# Nanobody design against a demethylase

The target is a demethylase, or possibly one domain of it.

Target sequence: MILTFTTTKPGSLVIVANMEEVSKRLDRFAICDHCRQESGMGYYIAILRLWYCKECYEEWSRIATIRFRGDIPTEERNYREMIDRLKPK

Starting nanobody, numbered sequentially rather than by an antibody scheme: QVQLQESGGGLVAAGGSLRLSCAASGNSISNYVMGWYRQAPGKERELVASILSTGFAMYADSVKGRFTISRDNAKNTVYLAMASLKPEDTAVYYCAAKEPGEIVPVELLPSDVDYWGQGTQVTVSS

Here is the predicted structure of the unmutated complex.
């Protein structure tokens, strides 16, 4: 599985991955946690611990204009933990 | 467009410390993913540490807890603080830069790197 990342304008950490591969690795359904629709690509928003589809991620990123400094340690822990869960062994 | 210059390498006794510097010129690196790679004789170049534009750092398992990557965007410079050095850390250390993009690989293979420095030798004696 190829993992990529992106960030929002304020710098929020997001993992981008194929949702079918994510579903196998995490033993979960390949659906958006926001809209419940099946999704080919997933956007893991580390501060939320949620997998969004592209459309829901883009809407969230437009609204989420502030990245709180106090949240950064939690966000980074969530991001690192998710990367570790998705790496092949 | 970016030129990278490493410094700070040398000979050090096992258990010792070194701090490598990588000065960038030609463009600001504040939005780049920066990294340190190393290559021992007869081996392939391997990732040691990387740091995102956000300041989030990742390390190879072999160096976790001993090495620290950091960046100083005001000086356009990246550092690698190496502690508790072992003979197996002996290698040429390369600074690397990956241009910003909308989506960037989490694990940057050497082929993903856009700019390389010339390298600095680190030799750890037993």
């Amino acid at each position: 599985m190829i993992l990529t990342f992106t960030t929002t304008k304020p710098g929020s950490l997001v993992i981008v991955a194929n949702m079918e591969e994510v579903s196998k690795r995490l033993d979960r359904f390949a659906i958006c946690d926001h809209c419940r629709q099946e999704s080919g690509m997933g956007y893991y928003i580390a501060i939320l611990r949620l997998w969004y589809c592209k459309e829901c991620y883009e809407e969230w990123s437009r609204i989420a204009t502030i990245r709180f400094r106090g949240d950064i340690p939690t966000e980074e822990r969530n991001y690192r933990e998710m990367i570790d869960r998705l790496k092949p062994k | 467009q970016v030129q990278l210059q490493e410094s700070g390498g040398g000979l050090v006794a096992a258990g010792g410390s070194l701090r490598l510097s990588c000065a960038a010129s030609g463009n600001s690196i504040s939005n780049y993913v920066m990294g340190w790679y190393r290559q021992a004789p007869g081996k392939e170049r391997e990732l040691v540490a990387s740091i995102l534009s956000t300041g989030f750092a990742m390390y190879a398992d072999s160096v976790k807890g001993r090495f620290t990557i950091s960046r100083d965007n005001a000086k356009n410079t990246v550092y690698l603080a190496m502690a508790s050095l072992k003979p197996e850390d002996t290698a040429v250390y390369y600074c690397a830069a990956k241009e910003p993009g909308e989506i960037v690989p989490v694990e940057l293979l050497p082929s993903d790197v856009d700019y390389w420095g010339q390298g600095t030798q680190v030799t750890v004696s037993s």

All structures and binding effects described here come from prediction, and none has been measured.

## 1. P105->L

The first template, meaning the best design so far, is the starting nanobody. This mutant replaces its CDR3 proline with leucine. The template has no reliably modelled position on the target, so P105 has no contacts to assign.

Predicted binding after P105->L is weaker, and the mutation is dropped. The mutant cannot be placed reliably either, which leaves no contacts to explain the result.

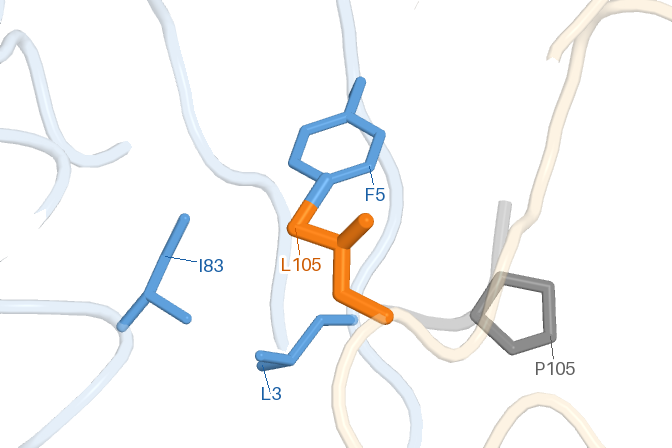
P105->L near target L3, F5 and I83, with the old binder laid onto the new pose, the old side chain in gray, the new one in orange and target residues in blue. Only one of the repeated predictions is pictured each time, with dashes for its possible hydrogen bonds; some don't hold up in repeat predictions, and the text doesn't count them.

## 2. V33->S

In the nanobody's CDR1, a hydrophobic valine becomes a small, polar serine. The partners of V33 are unknown in the starting design.

For V33->S, the model expects binding to fall, so valine stays. The docking remains uncertain and offers no structural reason.

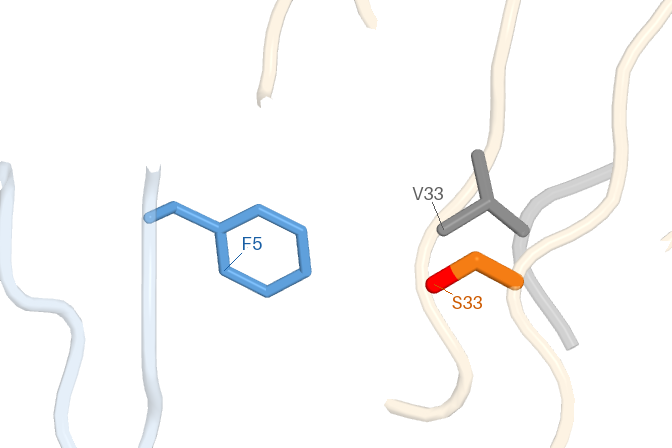
V33->S beside target F5.

## 3. T54->V and I103->Q

T54->V exchanges a hydroxyl for a methyl in CDR2, while I103->Q puts a polar amide in CDR3. Neither old residue has dependable contacts.

The pair gives a far better predicted binder, and this mutant becomes the template. The nanobody now docks convincingly, with V54 resting against target T7 and G11, and Q103 grazing target T4. Valine may suit that spot because it keeps threonine's shape without a hydroxyl to bury. Since the mutations arrive together, neither can be given the credit alone.

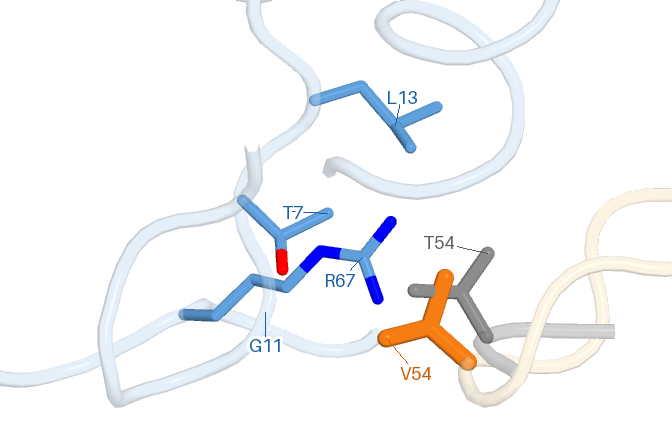
T54->V with target T7, G11, L13 and R67.

## 4. V106->P

This mutation puts proline in place of V106 in CDR3. The valine forms a main-chain hydrogen bond with the backbone of target L3 and lies against target L3, T4, F5 and I83.

Against the template, V106->P likely loses on binding by a wide margin, and it is discarded. The model can no longer settle on a docked position. Proline lacks a backbone NH and restricts the chain's shape, so it probably disrupts the pairing with the target's backbone.

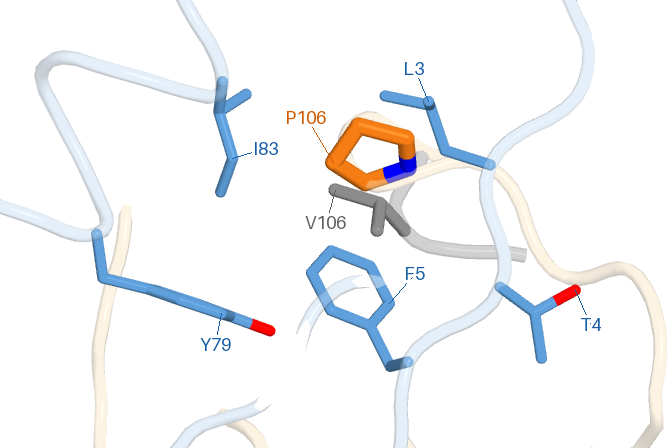
V106->P with target L3, T4, F5, Y79 and I83.

## 5. V104->S

Here CDR3 residue V104 becomes serine. The valine sits against F5, in a target strand, and the two are hydrogen-bonded backbone to backbone.

Relative to the template, V104->S strengthens the predicted association and is carried forward. S104 keeps both interactions with F5, and new contacts appear next door. Nanobody E102 gains a backbone hydrogen bond to target T6, while Q103 hydrogen-bonds to target T4 and leans on target V16. A short polar side chain at 104 may help the loop settle along the strand.

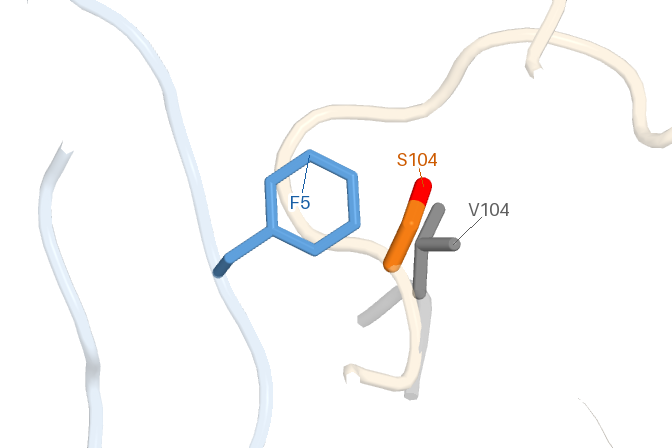
V104->S beside target F5.

## 6. Q103->N

Asparagine keeps the amide of nanobody Q103 but is one methylene shorter. The glutamine hydrogen-bonds to target T4 and contacts target V16.

Modelled binding after Q103->N is weaker, so the template keeps glutamine. N103 only brushes target T4, F5, T6 and V16, and the hydrogen bond is gone. The amide apparently needs the longer reach.

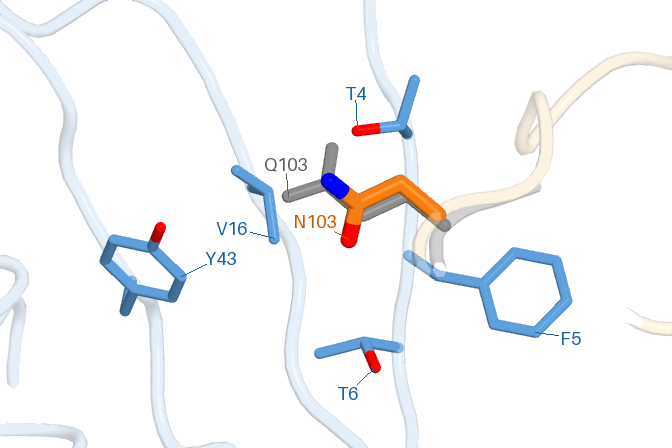
Q103->N among target T4, F5, T6, V16 and Y43.

## 7. L52->F

L52, in CDR2, makes a hydrophobic contact with target F5. This mutant gives it an aromatic ring instead.

For L52->F, the model expects binding to fall sharply, and the mutation is rejected. No dependable bound arrangement remains. Although two phenylalanines can stack well, a broad, rigid ring probably does not fit the space available here.

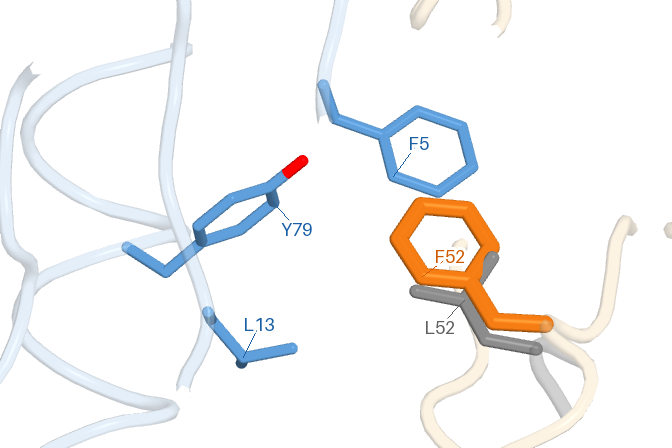
L52->F with target F5, L13 and Y79.

## 8. S104->T

Threonine adds a methyl branch to nanobody S104, which touches target F5 and shares a backbone hydrogen bond with it.

S104->T brings essentially no change in predicted binding, and serine stays in the template. T104 makes the same contacts. Threonine is shaped like the original valine but performs like serine, which suggests that polarity matters more here than branching.

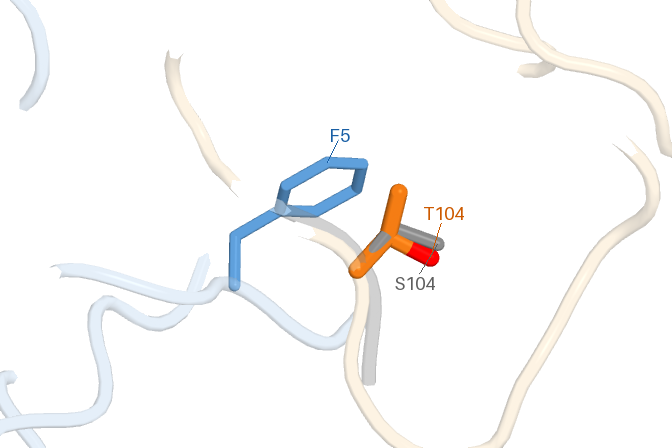
S104->T beside target F5.

## 9. L52->M

The nanobody's L52, whose packing partner is target F5, becomes an unbranched methionine.

Against the template, L52->M likely wins on binding, and the mutant takes over as template. M52 keeps F5 and also reaches target L13 and Y79, linking strand residues to a helix. A slender, flexible chain can plausibly thread between these side chains where leucine falls short and phenylalanine is too wide.

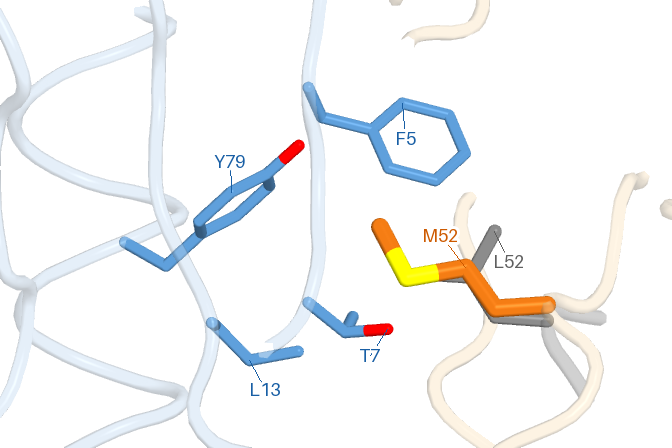
L52->M with target F5, T7, L13 and Y79.

## 10. V54->T and S104->V

Both mutations restore residues of the starting nanobody. In the template, V54 rests against target T7, and S104 has its backbone bond and contact with target F5.

Relative to the template, the pair greatly weakens the predicted association and is not kept. T54 contacts target G11 instead of T7, while V104 retains the interactions with F5. Valine has already fared worse than serine at 104, so it probably contributes. The share due to T54 cannot be separated out.

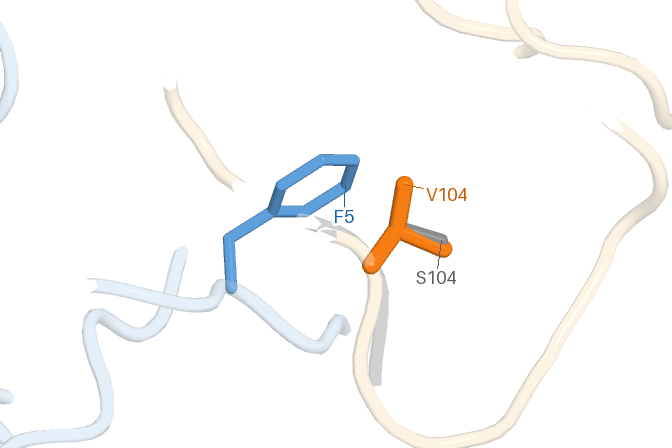
S104->V beside target F5.

## 11. V54->I

Isoleucine extends nanobody V54, which lies against target T7, by a single carbon.

Predicted binding after V54->I is much weaker, and valine is retained. The mutant has no trustworthy placement on the target. Both residues are hydrophobic and branched, so the likely problem is size, with little spare room beside T7.

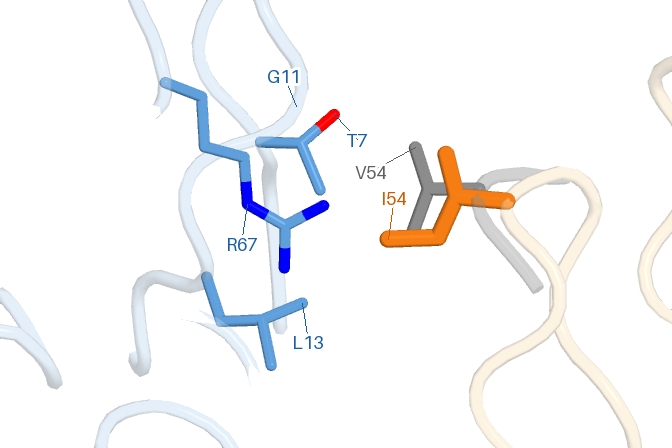
V54->I with target T7, G11, L13 and R67.

## 12. S104->E

This mutant places a long, negatively charged side chain at nanobody position 104, where serine touches target F5 and pairs with its backbone.

For S104->E, the model expects binding to drop steeply, so the template is unchanged. E104 preserves both interactions with F5, and the contacts do not explain the loss. Either its length or its charge could be responsible.

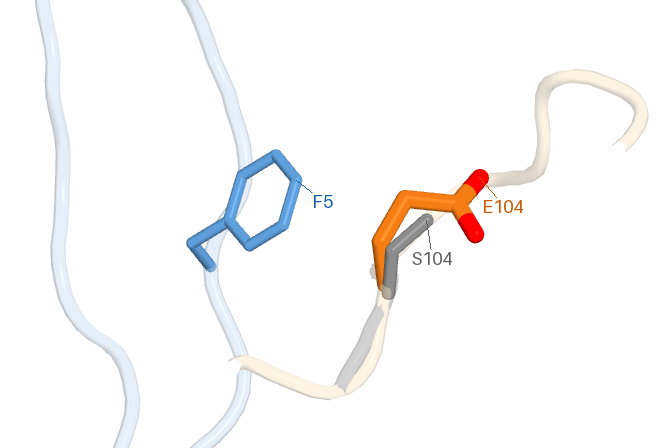
S104->E beside target F5.

## 13. V106->L

Leucine is a larger hydrophobic replacement for nanobody V106. The valine bonds to the backbone of target L3 and nestles among target L3, T4, F5 and I83.

V106->L makes a far worse predicted binder and is set aside. L106 keeps the backbone bond and the contacts with L3, F5 and I83, but loses T4. Valine branches close to the backbone and favors an extended chain. Taken with the proline result, this suggests that the site depends on both backbone geometry and a compact fit.

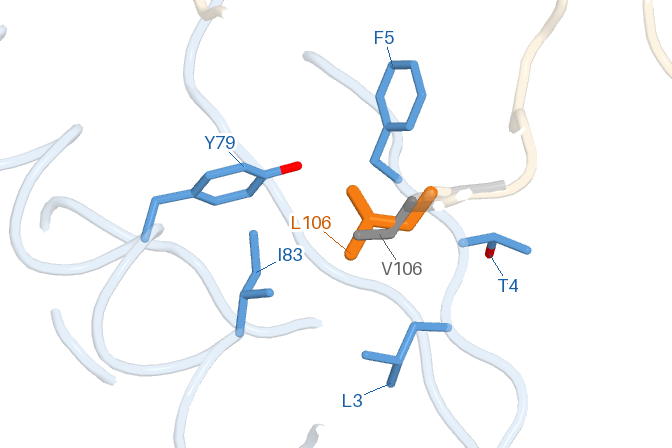
V106->L with target L3, T4, F5, Y79 and I83.

## 14. S104->D

Aspartate brings a negative charge on a short side chain. It replaces nanobody S104, which is still in contact with target F5 and hydrogen-bonded to its backbone.

Against the template, S104->D likely wins on binding and is adopted. D104 has the same interactions with F5, so the contacts do not account for the gain. Because glutamate carries the same charge and fares much worse, charge alone cannot be the explanation. The series is consistent with a preference for short, polar side chains.

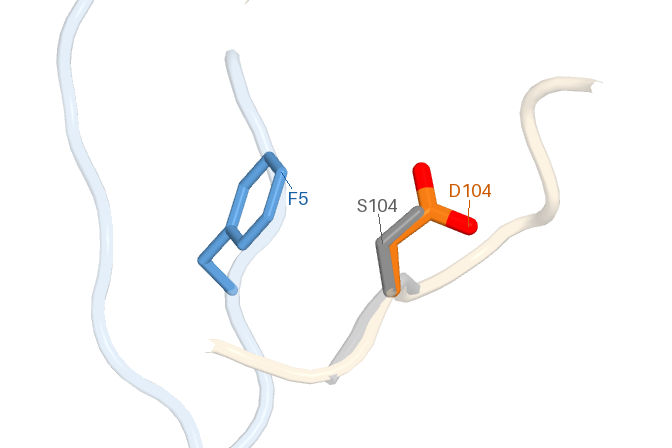
S104->D beside target F5.

## 15. M52->W and V54->M

Two CDR2 residues are enlarged at once. In the template, M52 contacts target F5, L13 and Y79, and V54 contacts target T7 and G11.

Relative to the template, the pair severely weakens the predicted association, and both mutations are dropped. The model loses a reliable docking. Crowding is plausible at either site, given the results for phenylalanine at 52 and isoleucine at 54, but this mutant cannot show which matters more.

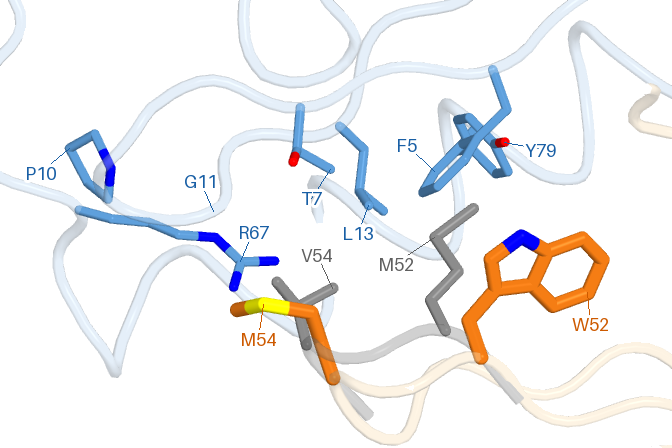
M52->W and V54->M with target F5, T7, G11, L13 and Y79.

## 16. E102->T and P105->N

These CDR3 mutations remove a negative charge and a proline. E102 has a backbone hydrogen bond to target T6, and P105 only skims target L3, T4 and F5.

Computed binding after the two mutations is much weaker, and neither is kept. T102 retains the bond to T6 and N105 makes the same light contacts, so the interface shows no clear cause. Proline may help hold the loop in shape, which would fit the result for P105->L, but losing glutamate could matter too.

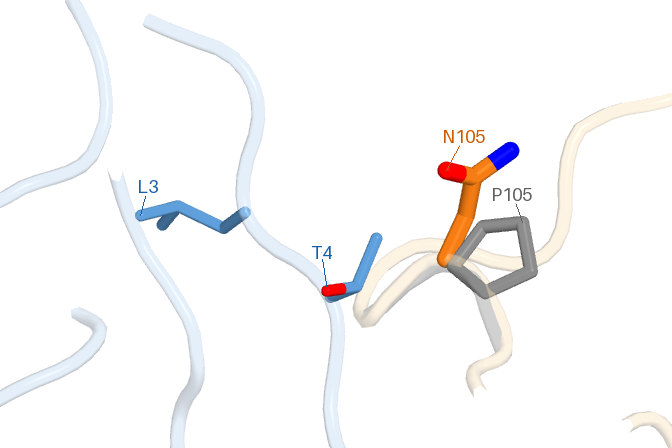
P105->N beside target L3 and T4.

## 17. F56->V

This mutation shrinks F56 in CDR2 to valine. The ring covers target L13 and the helix residues E76, Y79 and R80.

For F56->V, the model expects binding to fall a long way, so phenylalanine stays. V56 still touches L13, E76 and Y79 but no longer reaches R80. Elsewhere in the nanobody, M52 loses target L13, V54 loses target G11, and A57 loses its backbone hydrogen bond to target R80. The large ring seems to seat the whole of CDR2.

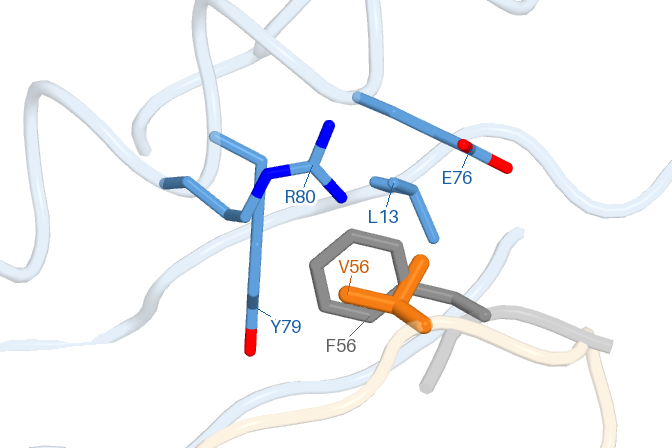
F56->V with target L13, E76, Y79 and R80.

## The resulting design

The best design overall is mutant 14, which carries L52->M, T54->V, I103->Q and V104->D relative to the start. It has a confidently modelled interface and is predicted to bind far better than the starting nanobody.

Final sequence: QVQLQESGGGLVAAGGSLRLSCAASGNSISNYVMGWYRQAPGKERELVASIMSVGFAMYADSVKGRFTISRDNAKNTVYLAMASLKPEDTAVYYCAAKEPGEQDPVELLPSDVDYWGQGTQVTVSS

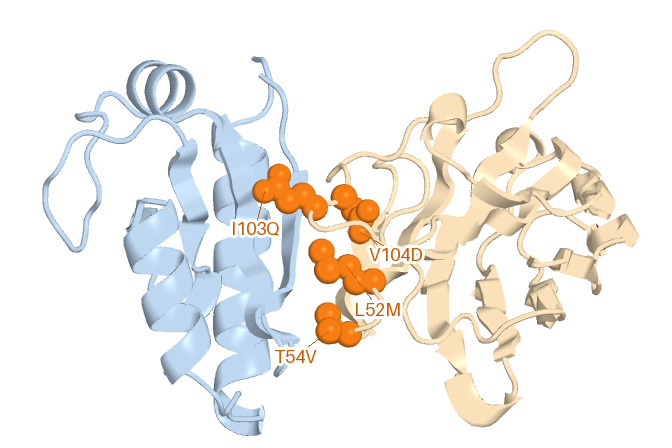
The whole final complex, with the target in pale blue, the nanobody in pale orange and side chains that differ from the start as orange spheres.

## What this target wants from a binder

The predictions favor a CDR3 that runs along the target's N-terminal segment, with backbone hydrogen bonds joining nanobody E102, D104 and V106 to target T6, F5 and L3, respectively. Position 103 does better with glutamine, which reaches target T4 and V16, than with asparagine. Position 104 prefers a short polar residue, with aspartate ahead of serine and threonine. Position 106 favors a compact valine against target L3, T4, F5 and I83.

In CDR2, the predictions favor hydrophobic side chains of closely matched size: flexible methionine at 52 among target F5, L13 and Y79, small valine at 54 against target T7 and G11, and a phenylalanine ring at 56 across target L13 and the helix. Nanobody A57 adds a backbone hydrogen bond to target R80, and V33 in CDR1 also contacts target F5.

On the nanobody, the predictions argue against aromatic bulk at 52, growth beyond valine at 54, a small residue at 56, valine or glutamate at 104, and proline or leucine at 106. They also favor leaving V33, E102 and P105 in place, though that evidence comes from uncertain dockings or paired mutations.